The target is a DUF3887 domain-containing protein from the cyanobacterium Synechococcus elongatus, and the sequence shown may be just one domain of it. The binding site lies mostly on its strands, with contributions from loops and a helical patch.

Target sequence: MQTNTGQFRLRLLFNQQEQVVGYDLPDFVEPPEAVARNFVQALPKNQSLKARALLSPLLKTELFPQQVEQRWTTLQQRTGPFQQIVNVRNAGTEAGITLLLVEVRFRNADDSLFISLDGDNRITNVDFPENPRPN

Starting binder, a nanobody (VHH) of 119 residues: QVQLVESGGGLVQAGGSLRLSCGASGTDSKIWFRGWYRQASGKQRELVASIVGPSVLIYADSVKGRFTISRDNAKNTVYLQMNSLKPEDTAVYYCKATVIEDEEPYDYWGQGTQVTVSS

Co-folded model of the target and the binder:
């Protein structure tokens, strides 16, 4: 464990006789900022499955294959290509949901994606900019 | 300046229904959170129901199946439909909104509306 930005969690799977029958891989509880950054970083690398893996189970059932890629591509038709993540900021938690603001620089616009995380640090909503402001 | 105006409270018999409304004015900014809290006499304020972002609905366990939160974005209004009301639902109900202005979250509260459920 490094500092207070992450923690490890190991989960063991038991049968009805309390015998270990499996385990989750060692899991590091990432800070909300890292989850949001990892999601957005996966988009320009065309790692749609990696990005989708960060979604809550409910959000996965609402997104069909390729919808993440399509929303990202559609956004860039207005903003130009991705250049860099400028900042990731935790804007607070309400009702157990945490809002992350991911500020992104594109060739023709600067804009923020709003990413909401549930209590398990899974993404429950991604709000792609619909009306970006040209720079 | 953002202002929240609640309406729809009142006195109702147990088993009855009420619909609360909360209209928001004074902003074109993204509203990330809209919700209802309540405070019974002598108790701490508690979350009742909320909409987080465009579609995440959160309910307190004590109201699930009886209360429904909804919104009308054209009117910038959020509603709380309260069915099968119980005396334990008696409280002042407050609307809350969190608005993102210039990438900073700001919280706004309504003045509250009394709901009284008689047995």
């Amino acid at each position: 464990m490094q500092t207070n930005t992450g923690q490890f969690r190991l989960r063991l799977l038991f049968n009805q006789q309390e015998q270990v029958v499996g385990y989750d891989l060692p899991d590091f509880v990432e800070p909300p900022e890292a989850v949001a950054r990892n999601f957005v970083q996966a988009l320009p690398k065309n790692q749609s499955l990696k990005a989708r893996a960060l979604l809550s189970p409910l959000l996965k059932t609402e997104l069909f294959p390729q919808q993440v890629e399509q929303r990202w591509t559609t956004l860039q038709q207005r903003t130009g290509p991705f250049q860099q993540i400028v900042n990731v900021r935790n804007a607070g938690t309400e009702a157990g949901i945490t809002l992350l603001l991911v500020e992104v620089r594109f060739r023709n616009a600067d804009d923020s994606l709003f990413i909401s995380l549930d209590g398990d640090n899974r993404i429950t909503n991604v709000d792609f900019p619909e009306n970006p402001r040209p720079n | 300046q953002v202002q929240l105006v609640e309406s729809g409270g009142g006195l109702v018999q147990a088993g009855g229904s009420l619909r609360l409304s909360c209209g928001a004015s004074g902003t074109d900014s993204k509203i990330w959170f809209r919700g209802w809290y309540r405070q019974a006499s002598g108790k701490q304020r508690e979350l009742v129901a909320s909409i987080v972002g465009p579609s995440v609905l959160i309910y307190a366990d004590s109201v699930k199946g009886r209360f429904t939160i909804s919104r009308d974005n054209a009117k910038n209004t959020v509603y709380l439909q309260m069915n099968s009301l119980k005396p334990e639902d008696t409280a002042v109900y407050y609307c809350k909104a969190t608005v993102i202005e210039d990438e900073e979250p700001y919280d706004y509260w309504g003045q509250g509306t009394q709901v009284t459920v008689s047995s």

Residues are numbered sequentially along each chain, not by an antibody scheme. All structures and binding effects here are computed, and none is an experimental measurement. Each variant is made from and compared with the baseline, the best design so far.

What happens when the binder's Phe33 to Tyr in CDR1 is combined with Ile100 to Leu in CDR3?

Result: Computed binding goes down, and neither mutation is kept. Phe33 lies against target Glu94, and Ile100 against target Leu99 and Phe114. The variant cannot be placed reliably on the target, and the effects of the two mutations cannot be separated.

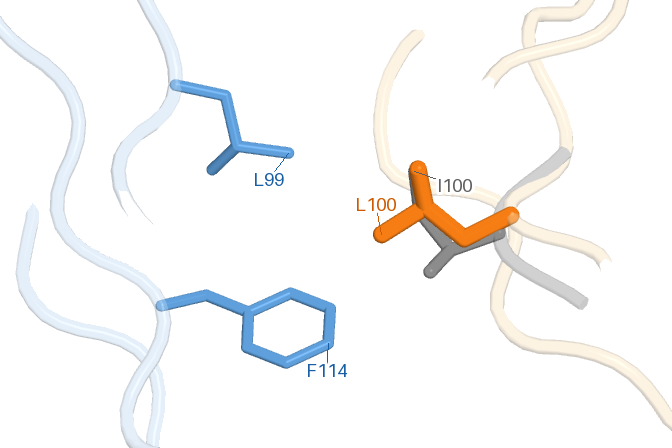
Ile100 to Leu, with the old side chain gray, the new one orange, and target Leu99 and Phe114 blue. The close-ups each come from a single predicted structure, whose polar contacts are dashed; a bond that most other predictions lack is treated as absent in the text.

How does Ser55 to Gly in CDR2 affect the binder?

Result: The mutation is predicted to be damaging and is dropped. Ser55 only grazes target Asn125, and the variant has no dependable bound structure, so the contacts leave the loss unexplained.

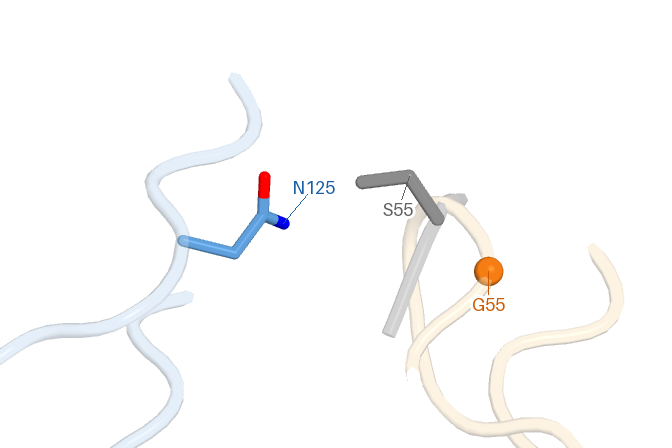
Ser55 to Gly, near target Asn125.

What does Ser55 to Tyr do at the same position?

Result: Predicted binding is stronger, and this variant becomes the baseline. Where serine hardly met the target, tyrosine rests against its helical residues Leu59 and Glu62. The surface covered by the ring probably outweighs a contact lost between binder Trp32 and target Thr98.

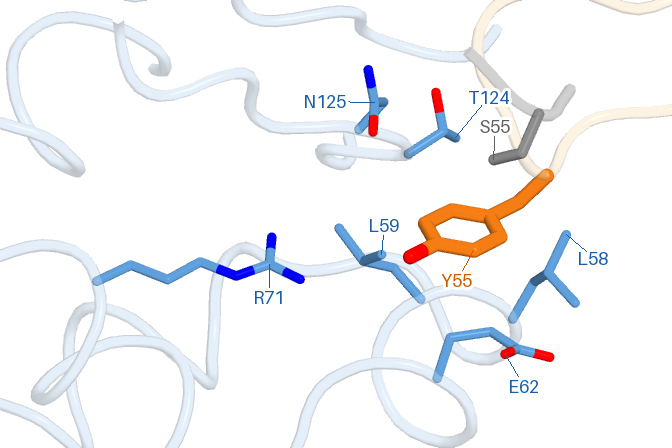
Ser55 to Tyr, with target residues including Leu58, Leu59, Glu62 and Asn125.

What follows from Val52 to Tyr in CDR2?

Result: The variant is predicted to bind worse, so valine stays. Both side chains contact target Ile97, but the binder moves, perhaps to accommodate the ring. Binder Trp32 trades target Glu94 for Phe114 and Asp127, and binder Arg34 gains a hydrogen bond to the backbone of target Ala91. Meanwhile, binder Lys30 loses its salt bridge to target Asp127.

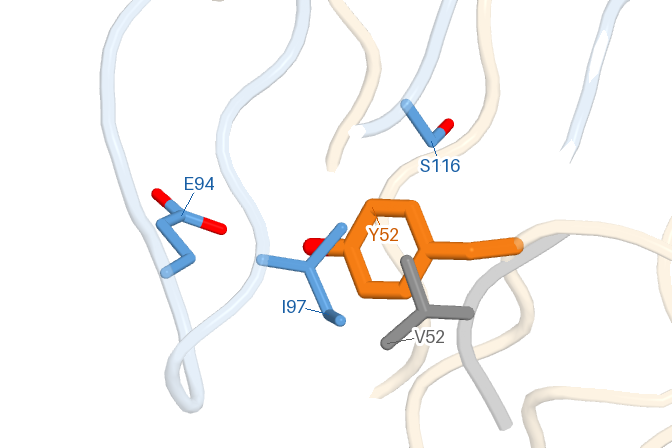
Val52 to Tyr, with target Glu94, Ile97 and Ser116.

How does the binder respond to Lys96 to Arg in CDR3?

Result: Computed binding goes down sharply, and lysine is retained. Lys96 lies along target Glu94 and forms a salt bridge with it, whereas the variant yields no trustworthy placement. Arginine keeps the positive charge, so its longer, broader shape may be the problem.

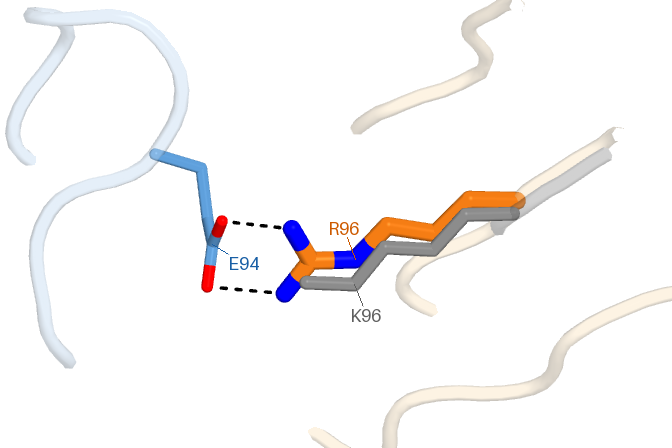
Lys96 to Arg, beside target Glu94.

What is the effect of Val52 to Ala in CDR2?

Result: This mutation is predicted to be deleterious and is set aside. Alanine still meets target Ile97, and binder Trp32 and Phe33 gain contacts with target Thr98 and Ala95, respectively. Together with the tyrosine variant, this suggests that valine's intermediate size suits the space.

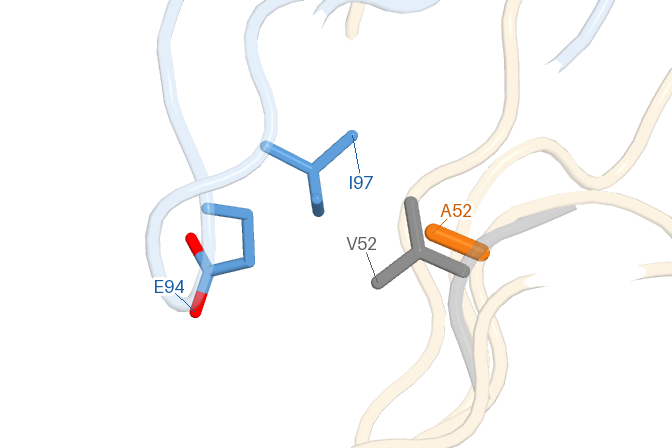
Val52 to Ala, with target Glu94 and Ile97.

What changes with Glu103 to Tyr in CDR3?

Result: Computed binding goes up, and Tyr103 joins the baseline. Glutamate hydrogen-bonds to target Ser112 but sits near Asp111, another negative charge. Tyrosine keeps the backbone hydrogen bond to target Arg89, hydrogen-bonds to Asp111, and lies against Leu101, Ser112 and Phe114. Relief of repulsion and added packing probably both contribute.

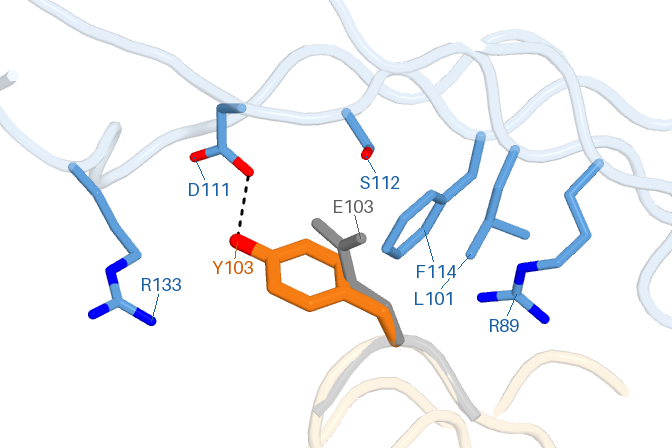
Glu103 to Tyr, with target Arg89, Leu101, Asp111, Ser112, Phe114 and Arg133.

How does Val56 to Gly in CDR2 fare?

Result: The mutation is predicted to be advantageous and is carried forward. Valine contacts target Ile97 and Thr124, while glycine only brushes Thr124. Binder Phe33 gains a contact with target Ala95 as binder Ile58 loses one, and binder Pro54 parts from target Asn125. These contacts do not explain the gain, though glycine may allow a more relaxed loop shape.

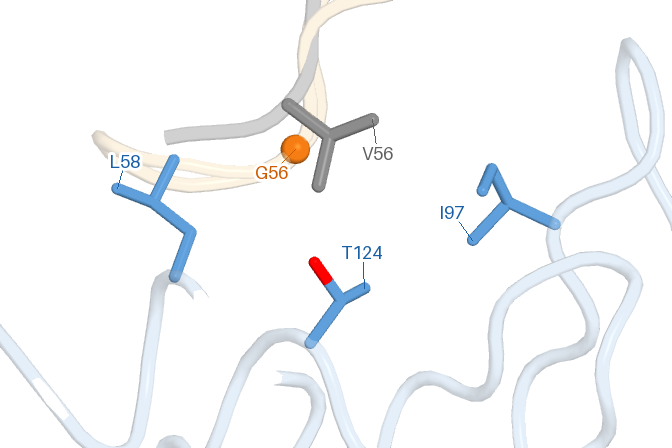
Val56 to Gly, with target Leu58, Ile97 and Thr124.

What comes of Ile58 to Leu in the binder's CDR2?

Result: The change is predicted to be neutral, and the baseline keeps isoleucine. Either side chain rests on target Ile97, consistent with their similar size and hydrophobicity.

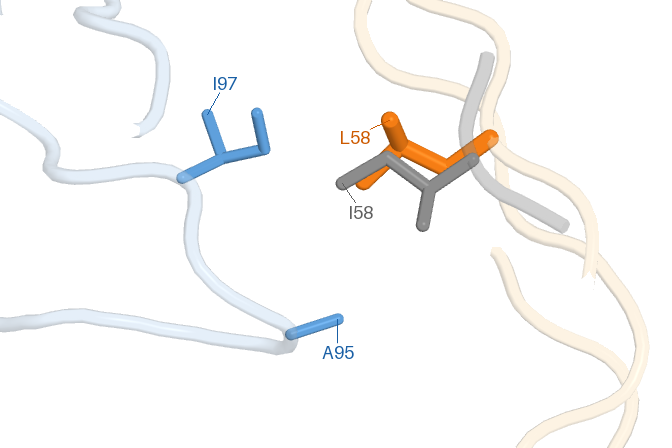
Binder Ile58 to Leu, with target Ala95 and Ile97.

What does Ser50 to Ile in CDR2 do?

Result: Predicted binding is much weaker, so serine remains. Serine skims target Ala95, and isoleucine makes only faint contact with Glu94 and Ala95. The binder settles differently, possibly because of the added bulk. Its Ile100 reaches target Leu101, but its Lys30 loses the salt bridge to target Asp127, and its Trp32 leaves target Glu94 and Ile97.

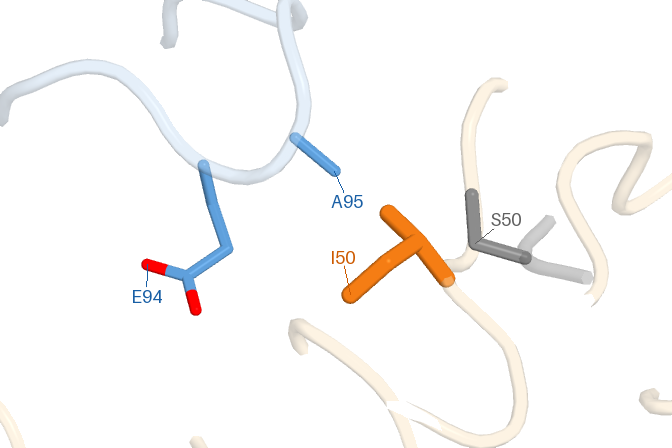
Ser50 to Ile, with target Glu94 and Ala95.

How does Gly56 to Arg in CDR2 compare with the baseline?

Result: The variant is predicted to bind far worse and is discarded. Glycine scarcely meets the target, while arginine contacts target Leu58, hydrogen-bonds to Thr124 and forms a salt bridge with Glu62. However, binder Tyr55 loses its contacts with target Leu58 and Glu62, and binder Phe33 loses target Ala95. Arginine seems to compete with its neighbor for the helical patch.

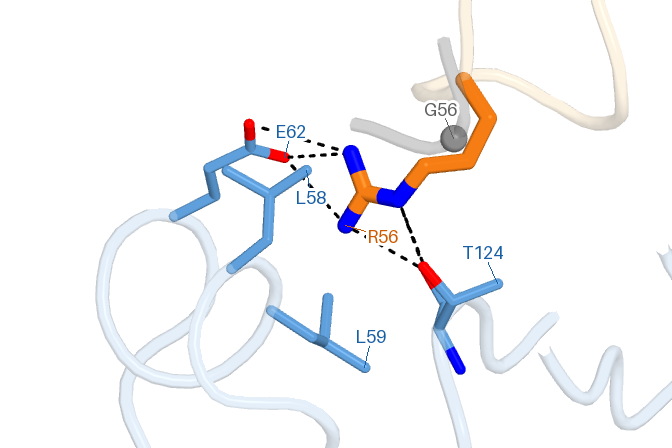
Gly56 to Arg, with target Leu58, Leu59, Glu62 and Thr124.

What happens with Tyr103 to Val in CDR3?

Result: Computed binding goes down, and tyrosine stays. The backbone hydrogen bond to target Arg89 survives, but the hydrogen bond to Asp111 and the packing against Ser112 and Phe114 disappear. Tyrosine thus appears to offer more than the absence of a negative charge.

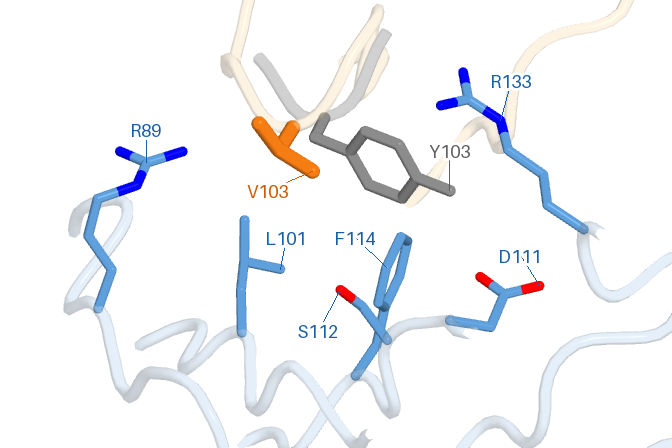
Tyr103 to Val, with target residues including Arg89, Asp111, Ser112 and Phe114.

What is the joint effect of the binder's Arg34 to Met in CDR1 and Thr98 to Ile in CDR3?

Result: The pair is predicted to be beneficial, and both mutations enter the baseline. Neither residue at position 34 contacts the target consistently. Isoleucine lies against target Glu94, which threonine only grazed, while binder Trp32 loses its Glu94 contact. The new packing may help, but neither mutation can be credited alone.

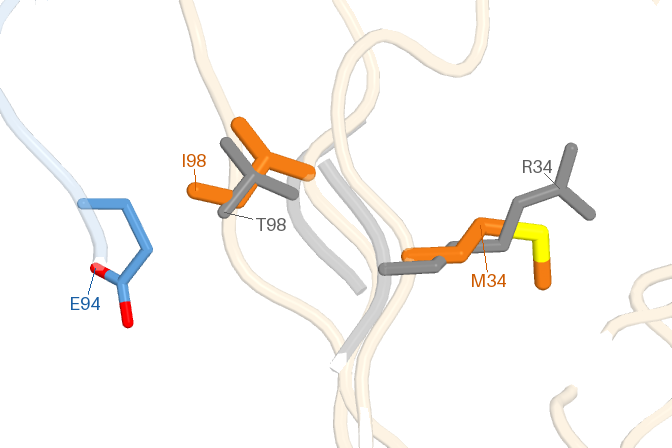
Binder Thr98 to Ile and Arg34 to Met, with target Glu94.

How do Gly53 to Asp in CDR2 and Ile98 to Leu in CDR3 act together?

Result: Predicted binding is far weaker, and neither is adopted. Glycine lightly touches target Asn125, whereas aspartate brings a negative charge near target Asp127. Leucine gives up the packing against target Glu94 and merely brushes Leu99, and binder Tyr103 loses its hydrogen bond to target Asp111. Repulsion, lost contacts or both could be responsible.

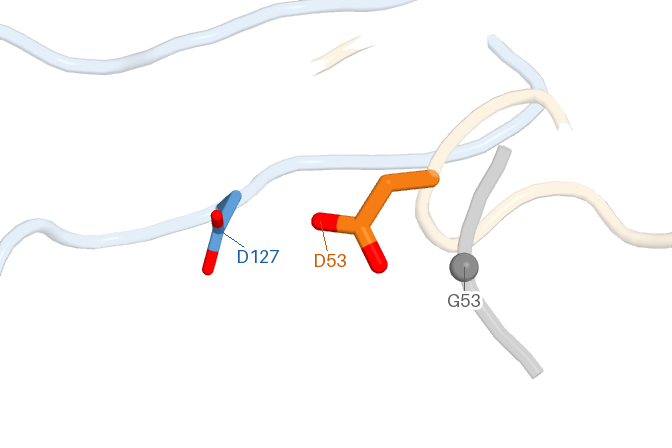
Gly53 to Asp near target Asp127, with the old binder overlaid on the new pose.

What follows from Ile100 to Trp in CDR3?

Result: The mutation is predicted to be severely damaging, so isoleucine stays. Tryptophan keeps the contacts with target Leu99 and Phe114 and adds Ala91 and Leu101. Yet binder Tyr103 loses target Ser112, and binder Pro105 loses target Ala91, suggesting that the large ring crowds its own loop.

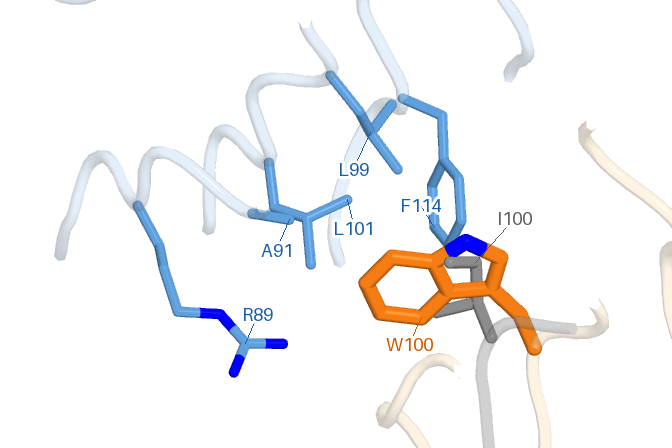
Ile100 to Trp, with target Arg89, Ala91, Leu99, Leu101 and Phe114.

What does Tyr55 to Asp in CDR2 do?

Result: Computed binding goes down steeply, and the baseline stands. The ring's contacts with target Leu58, Leu59 and Glu62 vanish, and aspartate sits near the negative Glu62, which probably repels it. Contacts regained by binder Trp32 and Pro54 apparently do not compensate.

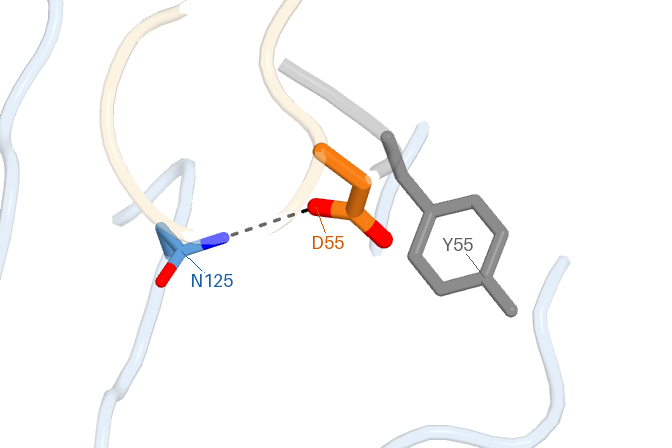
Tyr55 to Asp, with target Asn125 and the old binder overlaid on the new pose.

How does Tyr55 to Phe fare at that position?

Result: It is predicted to be tolerated, with binding about unchanged, and tyrosine is retained. Phenylalanine covers the same target residues, Leu58, Leu59 and Glu62, implying that the ring matters more than the hydroxyl.

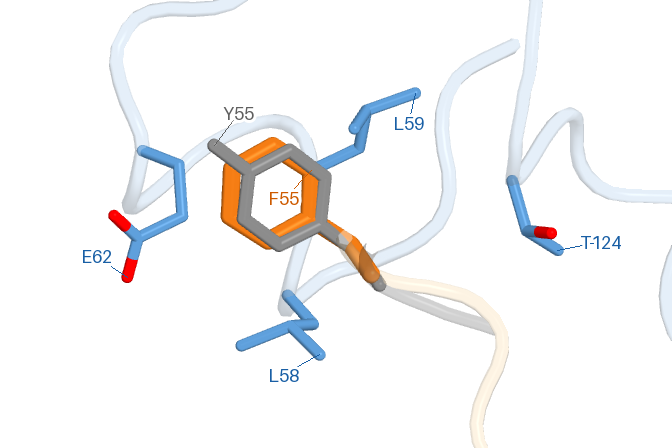
Tyr55 to Phe, with target Leu58, Leu59, Glu62 and Thr124.

The best design overall carries Arg34 to Met, Ser55 to Tyr, Val56 to Gly, Thr98 to Ile and Glu103 to Tyr. It is predicted to bind far better than the starting nanobody, and its interface is modelled with confidence.

Final sequence: QVQLVESGGGLVQAGGSLRLSCGASGTDSKIWFMGWYRQASGKQRELVASIVGPYGLIYADSVKGRFTISRDNAKNTVYLQMNSLKPEDTAVYYCKAIVIEDYEPYDYWGQGTQVTVSS

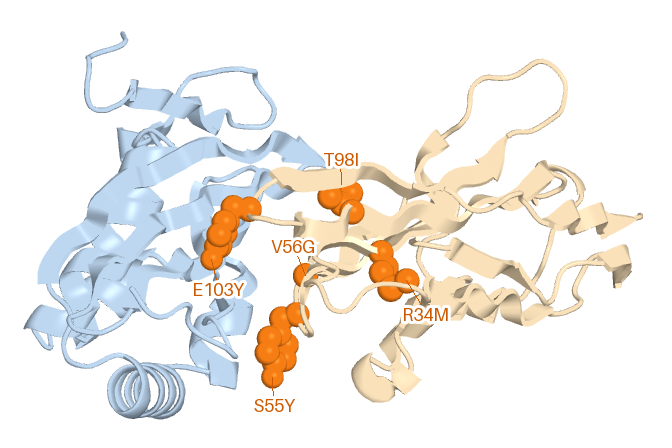
The final complex, with the target pale blue, the binder pale orange, and side chains that differ from the start as orange spheres.

Against this target, the predictions favor an aromatic ring at binder position 55, over target Leu58, Leu59 and Glu62, and tyrosine at 103, beside target Asp111, Ser112 and Phe114. On the strands they favor medium-sized hydrophobic side chains: Val52 and either Ile or Leu at 58 against target Ile97, and Ile100 against target Leu99 and Phe114. Around target Glu94, they favor binder Lys96 over arginine, along with Ile98, whose benefit is seen only together with Met34. The modelled interface also includes binder residues never varied here, notably Trp32 on the strands, Tyr37 hydrogen-bonded to target Glu94, and the salt bridges from Lys30 and Glu104 to target Asp127 and Arg89.

The predictions also favor keeping binder positions 50 and 56 small, avoiding large rings at 52 and 100, and keeping acidic side chains away from target Glu62, Asp111 and possibly Asp127. Extra contacts tend not to improve computed binding when they displace those of neighboring residues.